Mutating a minibinder against ribosomal RNA large subunit methyltransferase H

The target is ribosomal RNA large subunit methyltransferase H.

Target sequence: MQNIDLICIGKMNAKYFAEGVAEYQKRLAAFAAFRIIELPEEKIEEKNASDAVVKKALDKEGKAILSNVRKGAAIVAMCIEGRQISSDELAQFLADRANSGAGDVAFVIGSSHGLSDEVKKAAALRFSMGRITMPHQLARLVLTEQIYRACTINAGMKYHK

Starting binder: SLREKFIRYILAELREYFKEHGASDKQIEVALEFFRQKMIESYRKADASSSSGGASFLGWMNVSYEEFKKYFEERGVDPSKFKKFFRE

All structures and binding effects here were predicted by a computer model, and none was measured.

The first mutant, Arg3Gln/Phe6Leu, left predicted affinity about the same. Gln3 removed a like-charge pairing with the target's Arg149 and lay against its Lys161. Leu6, in the binder's first helix, kept phenylalanine's contacts with target Tyr24, Leu141 and Glu145 but lost Val142. The starting design remained the current lead.

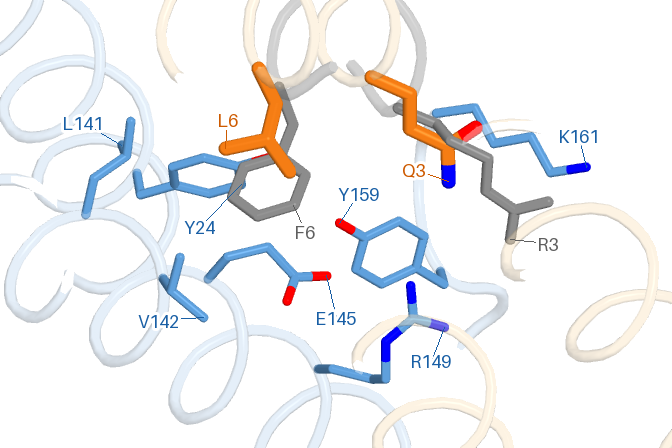
Arg3Gln/Phe6Leu near target Tyr24, Leu141, Arg149 and Lys161, with old side chains gray, new ones orange and target residues blue. Only one of the repeated predictions is pictured each time, with dashes for its possible hydrogen bonds; the text counts only contacts that most of the models share.

Phe6Leu/Leu58Gly was about as likely to bind, by the model, and was dropped. Leu6 lost target Tyr24 and Val142, while Gly58, in a loop, gave up most of leucine's contact with target Met129 and Gln146. The binder's Phe57 moved against target Leu90 and Gln146, perhaps compensating.

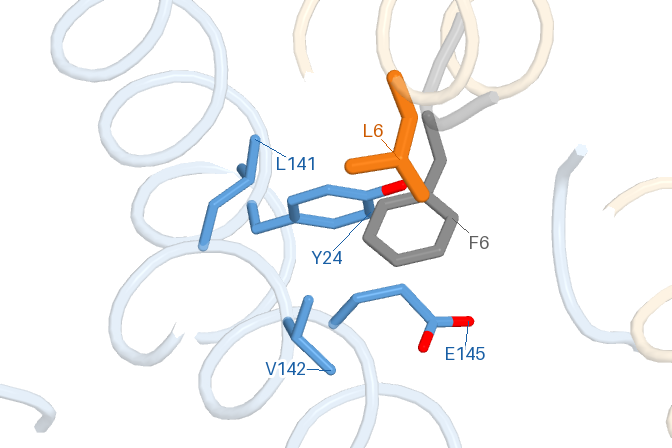
Phe6Leu beside target Tyr24, Leu141, Val142 and Glu145.

Arg87Val/Glu88Gln, at the binder's tail, made no real difference to predicted affinity. Valine preserved the contacts with target Ile80 and Arg131, including a backbone hydrogen bond to the latter that needs no particular side chain. Gln88 lost the salt bridge to target Arg131, which was apparently dispensable. The current lead stayed.

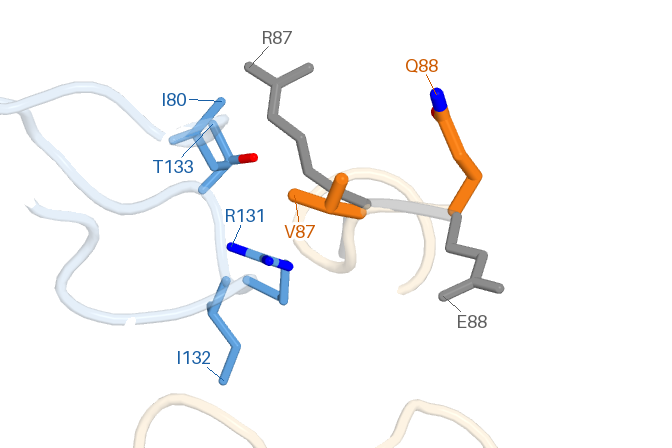
Arg87Val/Glu88Gln near target Ile80, Arg131 and Thr133.

With Glu13Lys/Glu88Asp, predicted affinity again held steady, and neither mutation was kept. Glu13, in the first helix, had rested against target Phe17, and lysine also reached Pro135 and Leu138. The shorter Asp88 lost the salt bridge to target Arg131.

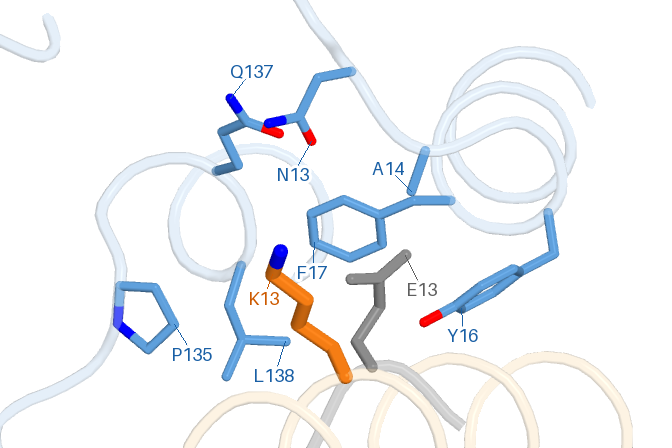
Glu13Lys beside target Phe17, Pro135 and Leu138.

The model rated Tyr9Met/Phe86Met about level with the current lead, which stayed. Met9 still lay along target Glu19 and Gly20 but exchanged Tyr16 for Leu141. Met86 only grazed target Ile132, where phenylalanine had nestled. Flexible, nonpolar methionine seemed a tolerable substitute for these rings.

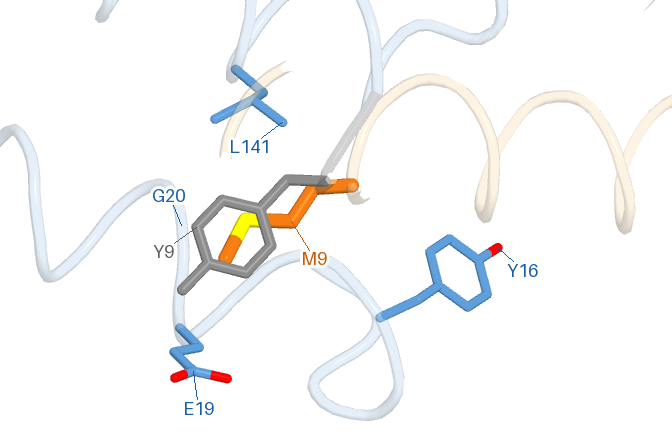
Tyr9Met beside target Tyr16, Glu19, Gly20 and Leu141.

Phe6Met/Tyr17Gln also left predicted affinity essentially unchanged and was set aside. Met6 kept the old contacts except target Val142, and Gln17 met target Pro135 as tyrosine had. Neither site appeared to require an aromatic ring.

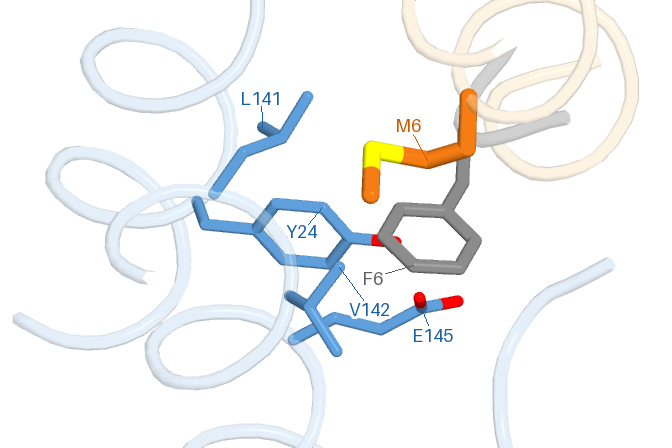
Phe6Met among target Tyr24, Leu141, Val142 and Glu145.

Glu13Gly/Glu73Asp produced a large increase in predicted affinity and became the current lead. Position 73, in the third helix, had no stable target contact before or after. Gly13 only brushed target Tyr16 and Phe17, but the binder's Tyr9 gained contact with target Glu23 and its Glu16 with target Tyr16, while its Leu14 left target Leu138. Glycine usually destabilizes a helix, yet removing a side chain here may have let the helix settle better against the target. Neither mutation was tested alone.

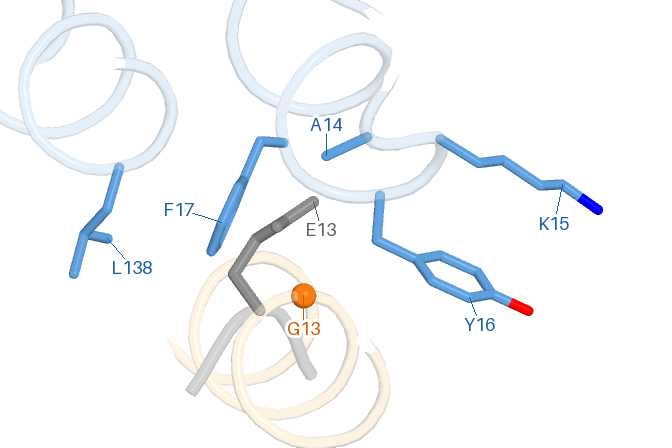
Glu13Gly beside target Tyr16, Phe17 and Leu138.

On this new background, Phe6Leu/Arg87His did not appreciably move predicted affinity and was not kept. Leu6 matched phenylalanine's contacts with target Tyr24, Leu141 and Glu145. His87 stayed against target Ile80 and traded side-chain contact with Arg131 for a backbone hydrogen bond.

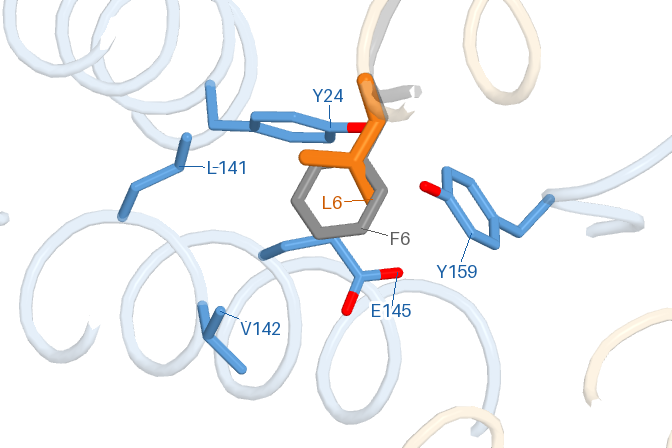
Phe6Leu near target Tyr24, Leu141 and Glu145.

Phe6Leu/Gly13Tyr was far less likely to bind, by the model, and was discarded. Leu6 kept the same neighbors and had just been tolerated, so suspicion fell on Tyr13. Its ring pressed against target Phe17, Pro135 and Leu138, while the binder's Leu2 lost target Tyr148 and Tyr159. The added bulk may have shifted the whole helix, outweighing the new local contacts.

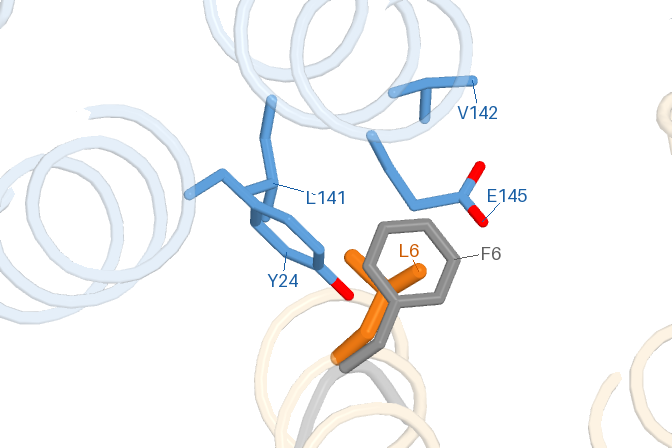
Phe6Leu with target Tyr24, Leu141, Val142 and Glu145.

Predicted affinity increased with Phe85Tyr/Arg87Glu, which became the current lead. Tyr85, in the fourth helix, retained the backbone hydrogen bond to target Thr133. Glu87 lost target Ile80 and Arg131 and only skimmed Thr133. Farther away, target Glu23 gained a salt bridge from the binder's Lys5 and a hydrogen bond from its Tyr9. Removing a positive charge near target Arg131 might have helped, but valine and histidine had brought no gain there. The local contacts did not explain the increase.

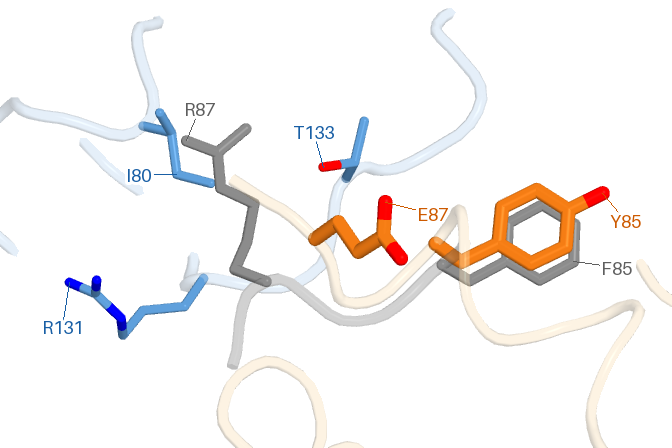
Phe85Tyr/Arg87Glu near target Ile80, Arg131 and Thr133.

Trp60Phe/Glu87His decreased predicted affinity, so the current lead stayed. His87 gained contact with target Ile80 and hydrogen bonds to Arg131 and Thr133. However, the loop residue Trp60 had leaned on target Val142, which the smaller phenylalanine hardly reached. Losing that hydrophobic contact was a plausible cause.

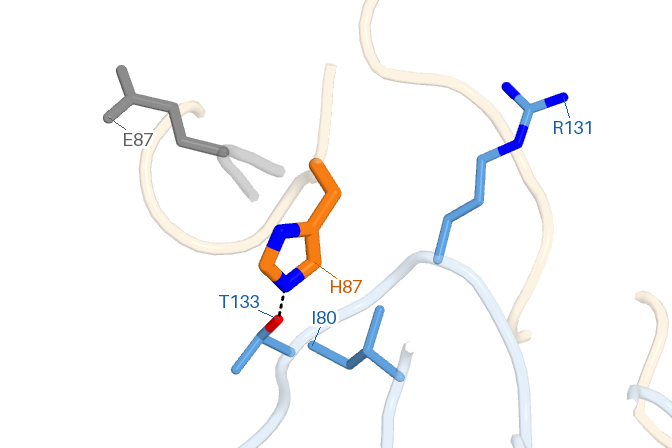
Glu87His beside target Ile80, Arg131 and Thr133.

For Lys5Gln/Glu87Gly, the model found little change in the likelihood of binding, and the pair was dropped. Gln5 lost the salt bridge to target Glu23, and the binder's Tyr9 lost its hydrogen bond there. A like-charge pairing with target Arg27 disappeared too, possibly offsetting this. Gly87 was as marginal a contact as glutamate had been, suggesting that the acid was not essential.

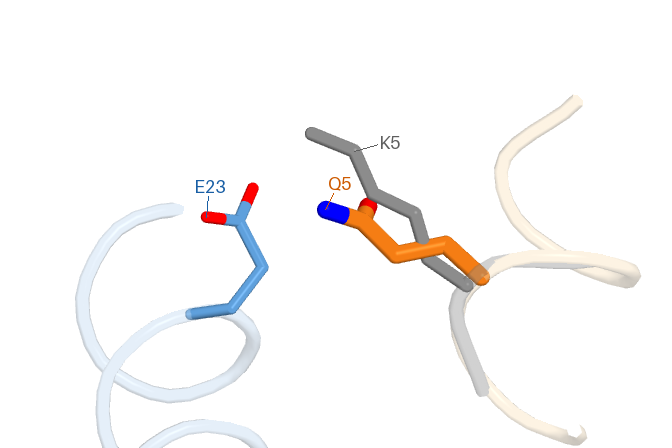
Lys5Gln beside target Glu23.

Met61Ala/Glu87His matched the current lead in predicted affinity without replacing it. Ala61 preserved the loop's backbone hydrogen bonds to target Arg131 and Ile132. It lost target Met134, but the binder's Trp60 picked up that contact. His87 lay against target Ile80, and its tolerance here pointed further toward Trp60Phe as the cause of the earlier decrease.

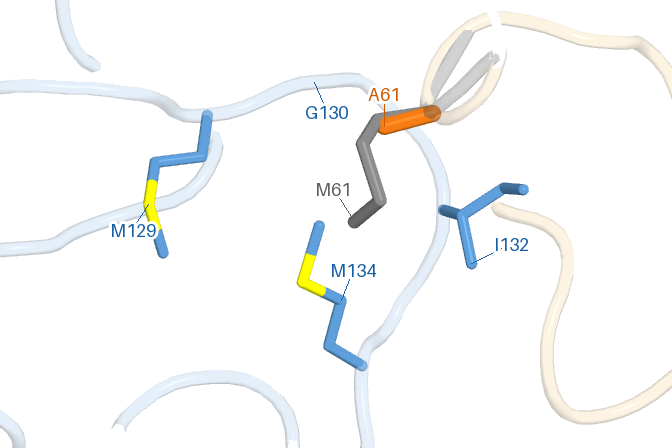
Met61Ala near target Met129, Ile132 and Met134.

Gly13Tyr/Tyr17Leu sharply decreased predicted affinity and was rejected. Leu17 kept the contact with target Pro135. Tyr13 reached target Leu138, while the binder's Leu14 lost target Phe17 and its Tyr9 lost close contact with target Glu23. Both mutants carrying Tyr13 had now fared badly, consistent with too little room for a ring there.

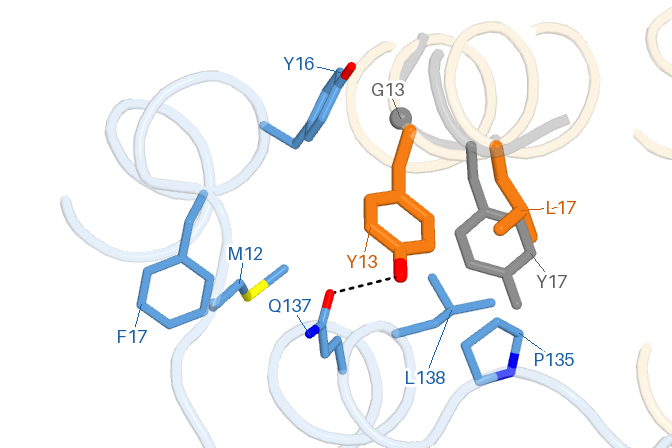
Gly13Tyr/Tyr17Leu near target Phe17, Pro135 and Leu138.

Lys5Ile/Leu14Arg was much less likely to bind, by the model, and was not kept. Ile5 made no lasting target contact, and the binder's Tyr9 also came away from target Glu23. Leu14 had rested on target Phe17, whereas arginine only grazed Phe17 and Leu138. Since losing Lys5 had been tolerated with glutamine, a charge beside this hydrophobic patch seemed the likelier problem, though the mutations were not separated.

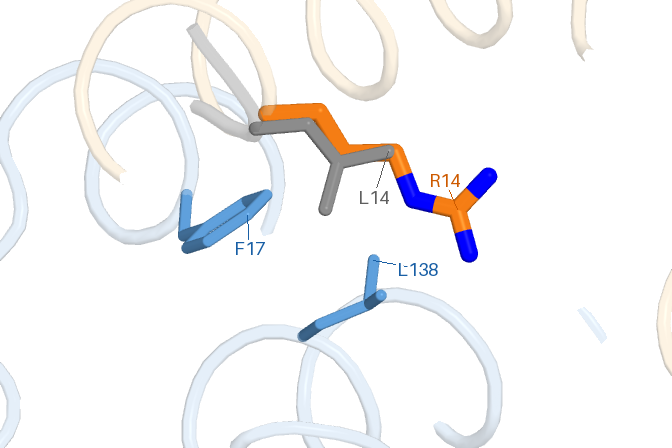
Leu14Arg beside target Phe17 and Leu138.

The best design overall carried Glu13Gly/Glu73Asp/Phe85Tyr/Arg87Glu. Its predicted affinity was far higher than the starting binder's, and the model was confident in its interface.

Final binder: SLREKFIRYILAGLREYFKEHGASDKQIEVALEFFRQKMIESYRKADASSSSGGASFLGWMNVSYEEFKKYFDERGVDPSKFKKYFEE

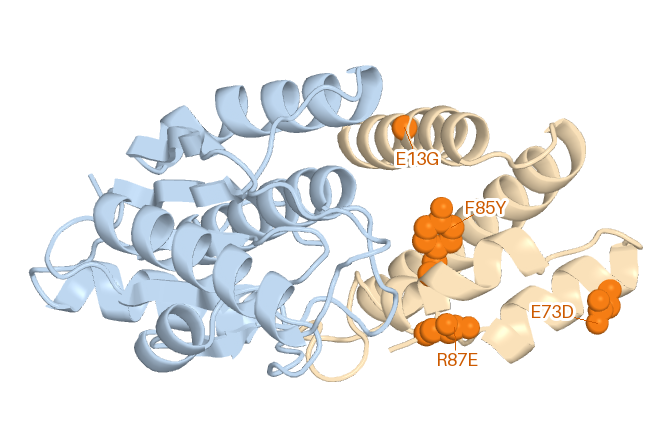
The final complex, with the target pale blue, the binder pale orange and side chains that differ from the start as orange spheres.

For this target, the predictions favored a closely seated, largely hydrophobic first helix. Binder Leu2, Phe6, Ile10 and Leu14 covered target Tyr24, Leu141, Leu138 and Phe17, with leucine or methionine also tolerated at 6. Binder Lys5 and Tyr9 supplied polar contacts to target Glu23, though both seemed replaceable. Position 13 did best as glycine, and position 14 appeared to need a nonpolar side chain.

Elsewhere, the predictions favored a large aromatic at binder position 60 against target Val142. Backbone hydrogen bonds from binder positions 61 and 85 held the target's Arg131 to Thr133 stretch, with alanine sufficient at 61 and tyrosine at 85 in the best design. Binder positions 87 and 88 were permissive. The changes to avoid, each inferred from paired mutations, were a bulky ring at 13, a positive charge at 14 and a smaller ring at 60.